The target was the large ribosomal subunit protein bL17m of Saccharomyces cerevisiae: TVGIARKLSRDKAHRDALLKNLACQLFQHESIVSTHAKCKEASRVAERIITWTKRAITTSNSVAQAELKSQIQSQLFLAGDNRKLMKRLFSEIAPRYLERPGGYTRVLRLEPRANDSAPQSVLELVDSPVMSESHTVNRGNLKMWLLVKSVINDDANQLPHNPLTLQNLHKVAKFKAEAQLHGEIMLIKQVLLKEMSLPYDEALENERTQALLKEVYSSSLPKKTKKPSSYVMVPRP

The starting design was a 65-residue minibinder: SRYDEIFNFLLRISRLLPEVVLTEDDEDQIQDALMDGYLSKKDSIKFSGMSDDEIISKYNRIMGD

Folding the sequences together gives this model.
């Protein structure tokens, strides 16, 4: 059965290389599209690499740190750019998640490809920054864009902000400085309002964003109990 | 996009049924069920034209209530 063993080894090596490449692309671009099965597998590889990087950042043992860096680099060794990718991983990506115990990626189902009907998915890093290092807008954090769109629609319709929107923004706020979150929301509003052919009044939207964040930080995380979603807490003397 | 429609469904449920608190697992379950319905039966995932009763009925079917 030597031929079977060689085939399985070759197939495993090909799959391992594919998954490493997908994880590297995820770290470079923050969001990628592939088949659902590949996204699920690449998610596991990417999260493991992030866990190793977090450990390397936090360990005081220089021998253990060097071993972790070597292990991480072996997963990221592709042509040409591994030094930049290592730097990005250590200085930008892994620090985002130091306070998060896991769940650094998200897989979102898409429609299947037209010709072969294979299920497609988006694999993305959670809480990706909206502004890139090159000062360009990063559309990879789909969840954040959807949340801000719901805020714009509620404000335009003079409705209280949706409880689900506030709940999800509260989760985002746990891991970001308030000033950073405010800036990201303002940037997304500017882009979305232009796309929706609505006027962008910076002073008004700044005031609205300040009020939104006050509301986000004052809301408690809901439990599975009845709670008025639009109720505003009246201060007591 | 299809993500807009799925998220709009969740937003409508949160407003129509304020006593319901959707966890991340609930959101994932609903998204998976909506996508499975679309992929298996070629159902539309456009919810903007559905009545509130139709939305609530669809939610209850997905969640087993």
């Amino acid at each position: 059965t030597v031929g079977i063993a060689r085939k399985l080894s070759r197939d495993k090596a090909h799959r391992d290389a594919l998954l490493k490449n997908l994880a590297c692309q995820l770290f470079q671009h923050e969001s990628i599209v592939s088949t659902h099965a590949k996204c699920k597998e690449a998610s596991r590889v990417a999260e493991r690499i992030i866990t190793w990087t977090k450990r390397a950042i936090t360990t005081s043992n220089s021998v253990a740190q060097a071993e972790l860096k070597s292990q991480i680099q072996s997963q990221l060794f592709l042509a040409g750019d591994n030094r930049k990718l290592m730097k990005r991983l250590f200085s930008e990506i892994a620090p985002r998640y130091l306070e998060r115990p896991g769940g650094y990626t998200r897989v979102l189902r898409l429609e299947p490809r037209a010709n072969d009907s294979a299920p497609q998915s988006v694999l993305e890093l959670v809480d990706s920054p909206v502004m890139s290092e090159s000062h360009t807008v990063n559309r990879g954090n789909l969840k954040m864009w959807l949340l801000v769109k719901s805020v714009i629609n509620d404000d335009a319709n003079q409705l209280p902000h949706n409880p689900l929107t506030l709940q999800n923004l509260h989760k985002v706020a746990k891991f970001k400085a308030e000033a950073q979150l405010h800036g990201e929301i303002m940037l997304i509003k500017q882009v979305l309002l232009k796309e929706m052919s609505l006027p962008y009044d910076e002073a008004l939207e700044n005031e609205r964003t300040q009020a939104l964040l006050k509301e986000v930080y004052s809301s408690s995380l809901p439990k599975k109990t009845k709670k008025p979603s639009s109720y505003v807490m009246v201060p007591r003397p | 996009s299809r993500y807009d429609e799925i998220f709009n469904f969740l937003l409508r449920i949160s407003r129509l049924l304020p006593e319901v608190v959707l966890t991340e697992d609930d959101e994932d379950q609903i998204q998976d069920a909506l996508m499975d319905g679309y992929l298996s039966k070629k159902d539309s995932i456009k919810f903007s034209g559905m009545s509130d009763d139709e939305i609530i009925s669809k939610y209850n079917r997905i969640m087993g209530d």

The site joined two neighboring surfaces of the target. A strand and loop from V107 to P112 mixed nonpolar side chains with the charged R109 and E111. A largely helical region offered L142, L146, L147 and L164, among polar residues such as K143, K149, D154 and N162. The binder met them with two helices and the loop between. Every structure and every effect on binding described here was computed rather than measured.

The first mutant combined F to W at position 7, S to V at position 14 and V to L at position 21. In the first helix, F7 had rested against target L146 and L147, and S14 had hydrogen-bonded to target N162; in the loop, V21 had touched target P222. The variant was predicted to engage the target far less strongly than the starting design. It had no reliable placement, and no single mutation could be blamed. The starting sequence remained the working design.

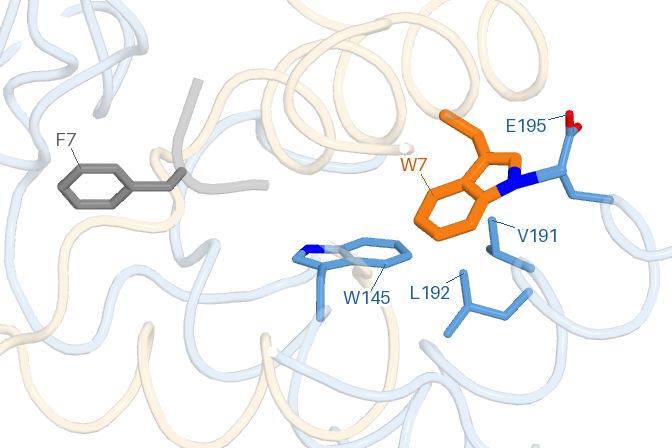
F to W at position 7, with the old side chain gray, the new one orange, and target W145, V191, L192 and E195 blue. The close-ups each come from a single predicted structure, whose polar contacts are dashed; the text goes by what most predictions agree on, which may be fewer bonds.

Next came Y to I at position 3, where the tyrosine had lain against target L108, R109, L110 and L142 and hydrogen-bonded to the strand's backbone. Modeling suggested that this greatly loosened binding, leaving no dependable arrangement. Isoleucine, shorter and without a hydroxyl, probably could not span strand and helix.

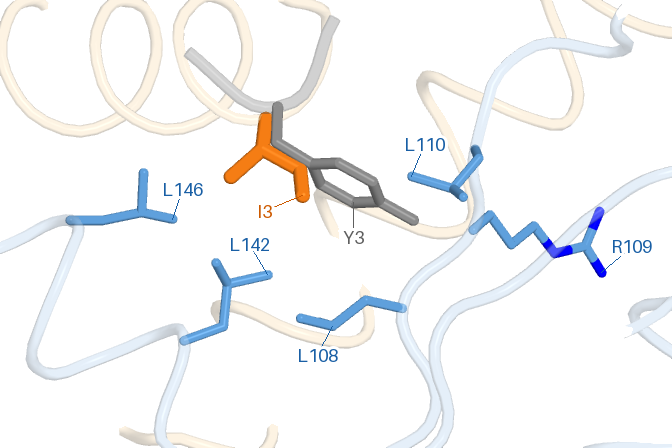
Y to I at position 3, with target L108, R109, L110, L142 and L146.

The third mutant carried R to F at position 2, Y to F at position 3 and D to F at position 32. R2 had formed a salt bridge with target E111, Y3 had bonded to the target strand, and D32 had grazed target R109. This variant was expected to bind far less tightly than the working design. Its placement was uncertain, and the costs of losing two charges and a hydroxyl could not be separated.

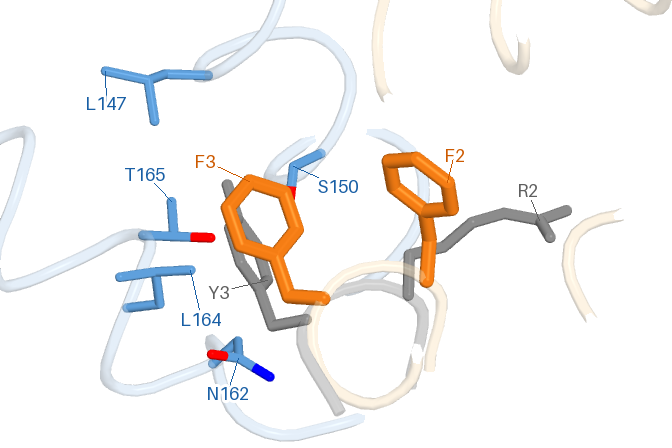
R to F at position 2 and Y to F at position 3, with target L147, S150, N162, L164 and T165.

D to Y at position 32 changed only the second-helix aspartate beside target R109. The complex was predicted to form far less readily, and no clear binding mode emerged. A small acid may have suited the nearby arginine better than a bulky ring.

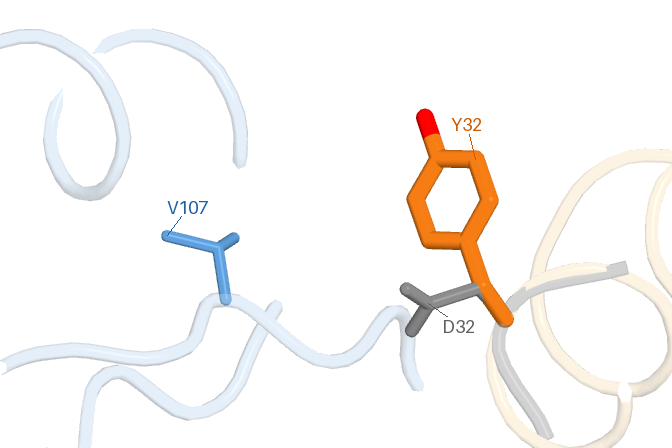
D to Y at position 32, with target V107.

D to W at position 26 replaced a second-helix residue with no lasting target contact. So edited, the binder was expected to bind far less strongly. It could not be placed reliably, and no lost contact explained why.

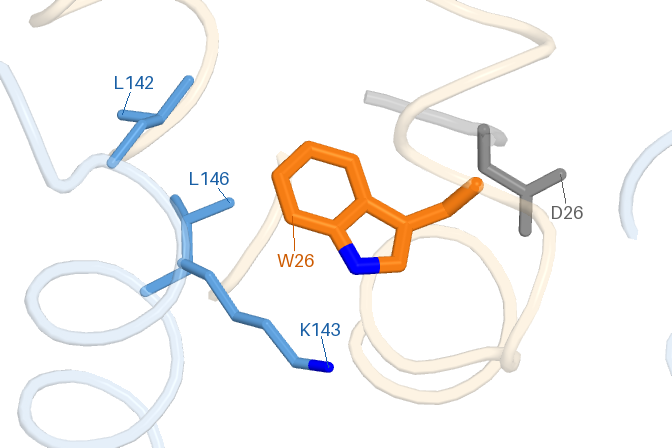
D to W at position 26, with target L142, K143 and L146.

L to T at position 22 altered a loop residue that had leaned on target L164 and bonded through its backbone to target Q167. The computed effect on binding was strongly negative, with the geometry unresolved. Small, polar threonine was probably a poor partner for the target leucine.

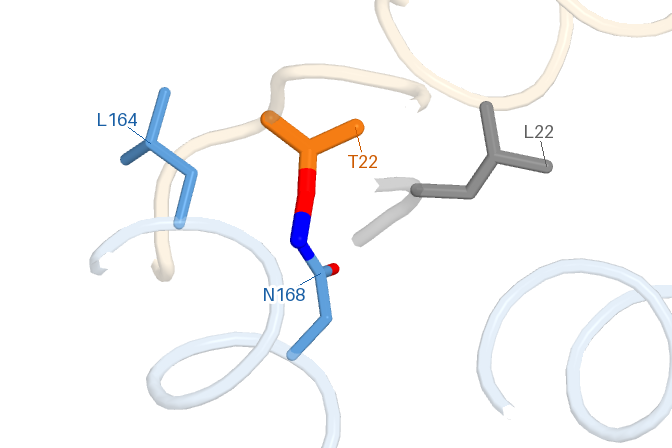
L to T at position 22, with target L164 and N168.

P to T at position 18 changed a loop residue that made no persistent contact. The variant was predicted to engage the target much more weakly than the working design, in no definite orientation. Proline restricts the backbone and may have held the loop in shape.

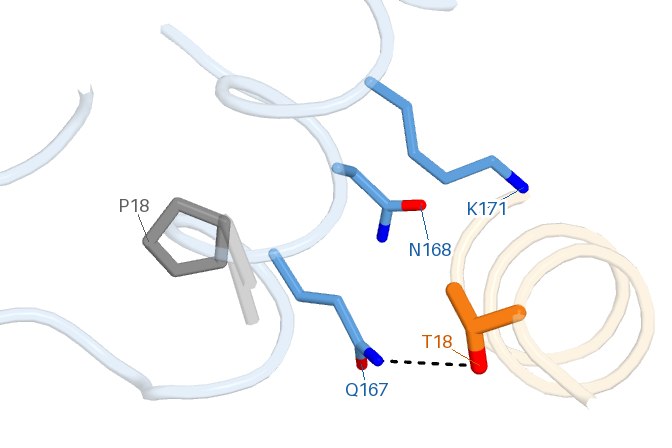
P to T at position 18, with target Q167, N168 and K171.

The eighth mutant joined D to E at position 4, L to Q at position 10 and M to F at position 35. D4 had paired with target K149, while L10 and M35 had only brushed target L164 and R109, respectively. The modeled complex suggested much tighter binding, and this became the working design. E4 kept the salt bridge and reached target L146, F35 lay against target R109 and L110, and Q10 stayed marginal. Broader nonpolar contact plausibly helped, although the credit belonged to the set.

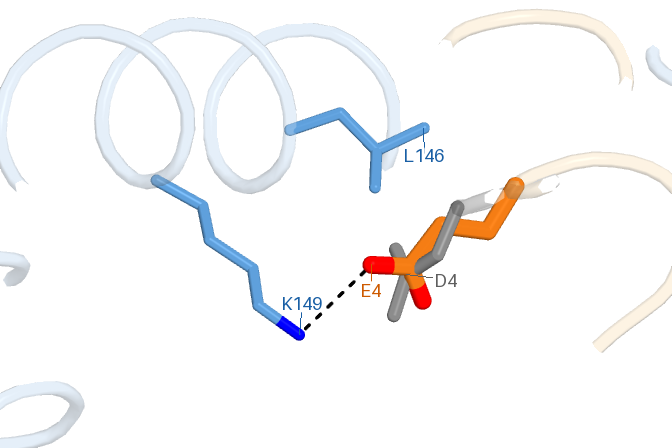
D to E at position 4, with target L146 and K149.

R to F at position 2 was then made alone, replacing an arginine that now rested on target E111. The variant was expected to bind more tightly and was carried forward. F2 contacted target L110, E111 and P112, and its backbone hydrogen-bonded to that E111. The ring apparently suited the nonpolar parts of this target loop.

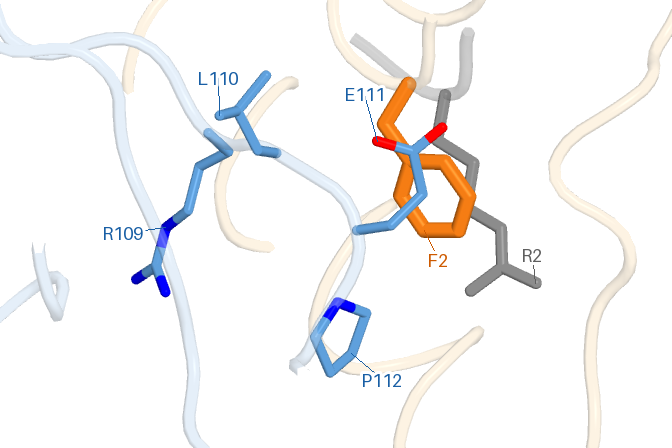
R to F at position 2, with target R109, L110, E111 and P112.

D to E at position 26 lengthened an acid that had no regular partner. The complex was predicted to form slightly less readily, so the mutation was dropped. E26 gained a salt bridge to target K224, but binder F7 and L22 lost contact with target K143 and L164, respectively, which may have outweighed it.

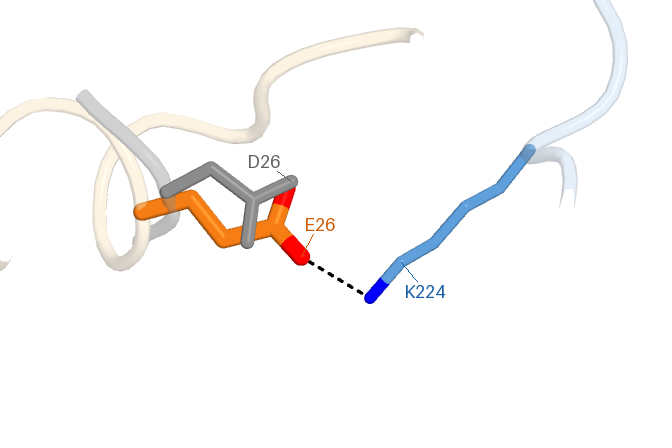
D to E at position 26, with target K224.

S to W at position 14 enlarged a residue that now sat against target L164. With this mutation, the binder was expected to bind far less strongly than the working design. No trustworthy placement remained, perhaps because tryptophan could not fit where serine had.

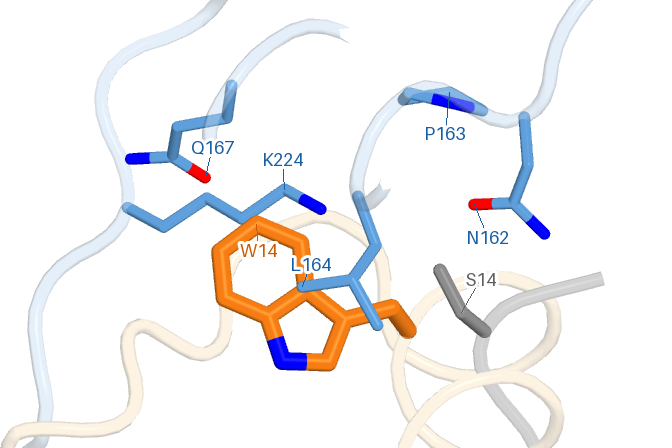
S to W at position 14, with target N162, P163, L164, Q167 and K224.

The twelfth mutant combined E to V at position 4, L to Y at position 11 and L to Y at position 22. E4 had met target L146 and K149, L11 had touched target S150, N162 and L164, and L22 had shared that leucine. The predicted effect on binding was strongly negative. V4 lost the salt bridge, Y11 retained only target N162, and Y22 still touched target L164. The losses along the first helix were a plausible cause, though none was isolated.

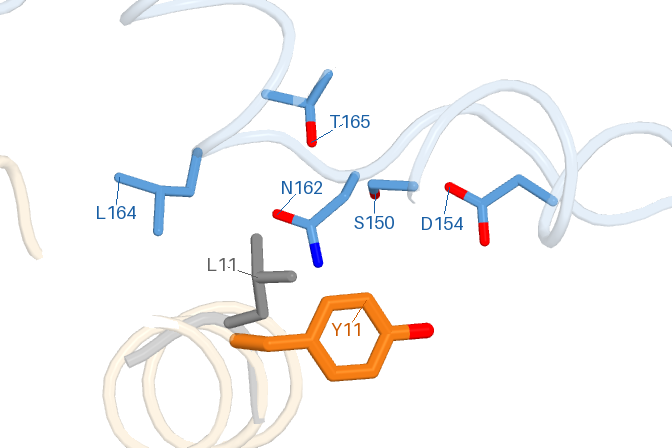
L to Y at position 11, with target S150, D154, N162, L164 and T165.

Another mutant carried Y to I at position 3, E to L at position 27 and F to L at position 35. Y3 had contacted target L142 and L146, E27 had paired with target K143, and F35 had covered target R109, P112 and P119. The variant was computed to engage the target far less strongly than the working design, with no credible arrangement. Losing two rings and a salt bridge together was probably too much.

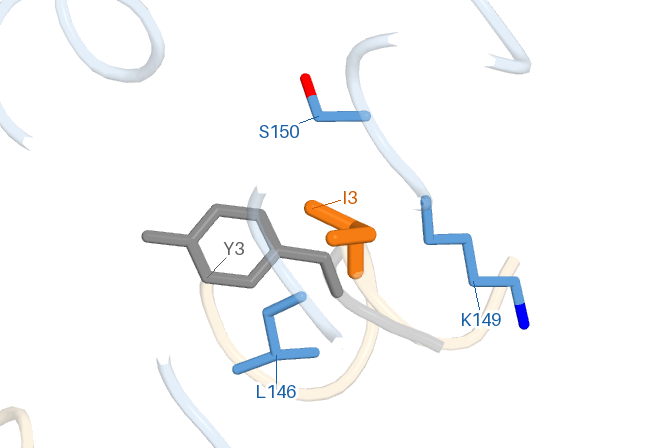
Y to I at position 3, with target L146, K149 and S150.

F to I at position 35 replaced only the ring lying on target R109, P112 and P119. The modeled complex suggested essentially unchanged binding, and the working design kept F35. The binder shifted: I35 touched only target R109, while binder Y3 gained a backbone hydrogen bond to that residue, possibly compensating.

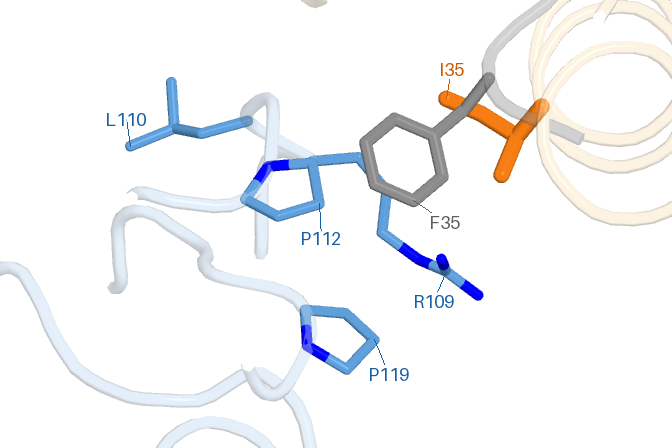
F to I at position 35, with target R109, L110, P112 and P119.

E to D at position 19 shortened a loop acid that had skimmed target T225. The variant was expected to bind more tightly and became the working design. D19 had no consistent target contact, although binder Y38 gained a hydrogen bond to target E111. The benefit may have been indirect; the local contacts did not explain it.

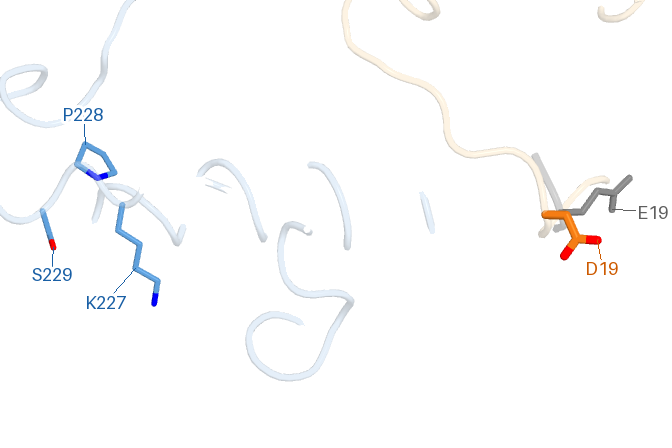
E to D at position 19, with target K227, P228 and S229.

F to R at position 2 restored arginine where the ring had touched target L110 and E111. The complex was predicted to form less readily, so F2 stayed. R2 made a salt bridge with target E111 but missed target L110, and binder F35 lost target P112 and P119. Nonpolar packing again seemed worth more here than charge pairing.

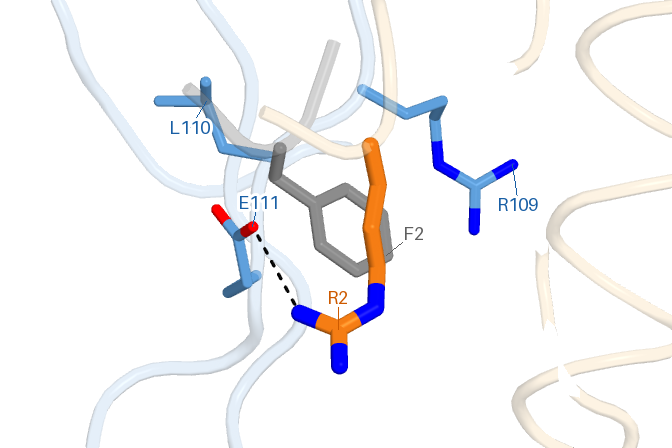
F to R at position 2, with target R109, L110 and E111.

The next mutant combined Y to F at position 3, L to Q at position 11 and F to I at position 35. Y3 had touched target L108, L142 and L146; L11, target S150, N162 and L164; and F35, target R109, P112 and P119. So edited, the binder was expected to bind far less strongly than the working design. In the shifted complex, F3 kept its leucine contacts, Q11 hydrogen-bonded to target N162 and T165 but left S150 and L164, and I35 retained only target R109. Since isoleucine alone had been tolerated at position 35, suspicion fell on the other mutations or the combination.

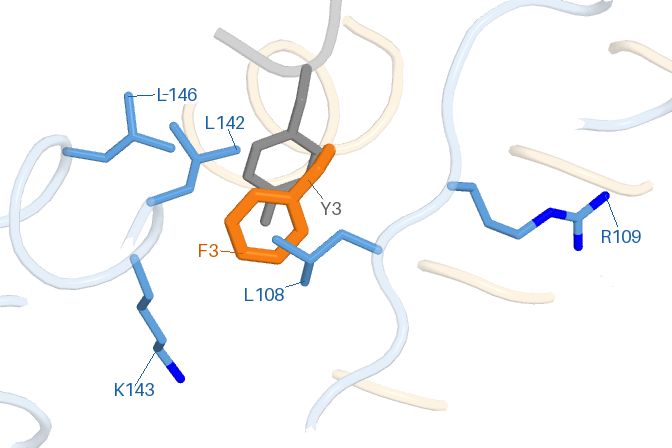
Y to F at position 3, with target L108, R109, L142, K143 and L146.

The best design overall carried F2, E4, Q10, D19 and F35, and was predicted to bind far better than the start, with a confidently modeled interface: SFYEEIFNFQLRISRLLPDVVLTEDDEDQIQDALFDGYLSKKDSIKFSGMSDDEIISKYNRIMGD

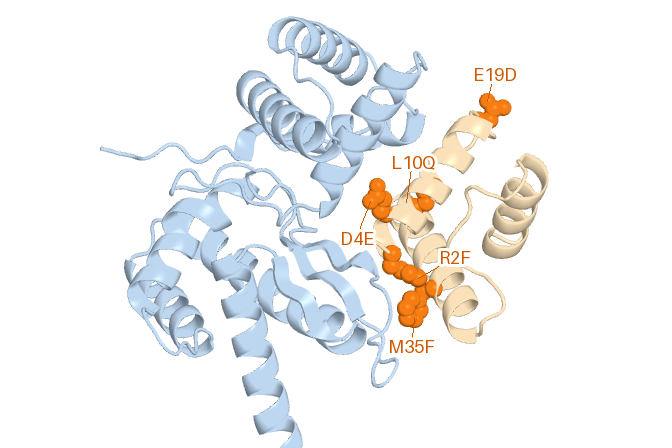
The final complex, with the target pale blue, the binder pale orange and the side chains that differ from the start as orange spheres.

The predictions favored a binder whose first helix covered the target's leucines: phenylalanine at position 2 for target L110, tyrosine at 3 for target L108, L142 and L146, phenylalanine at 7 for target L146 and L147, and leucine at 11, joined by the loop leucine at 22, for target L164. Complementary charges bordered this patch, with binder E4, R15, E27 and D32 meeting target K149, D154, K143 and R109, respectively. Position 35 accepted either phenylalanine or isoleucine against target R109, and aspartate was preferred to glutamate at 19 and, slightly, at 26.

The predictions disfavored large rings at binder positions 14, 26 and 32, isoleucine at 3, and threonine in place of P18 or L22. New salt bridges and hydrogen bonds brought no predicted gain in mutants that gave up nonpolar packing on the target's leucines.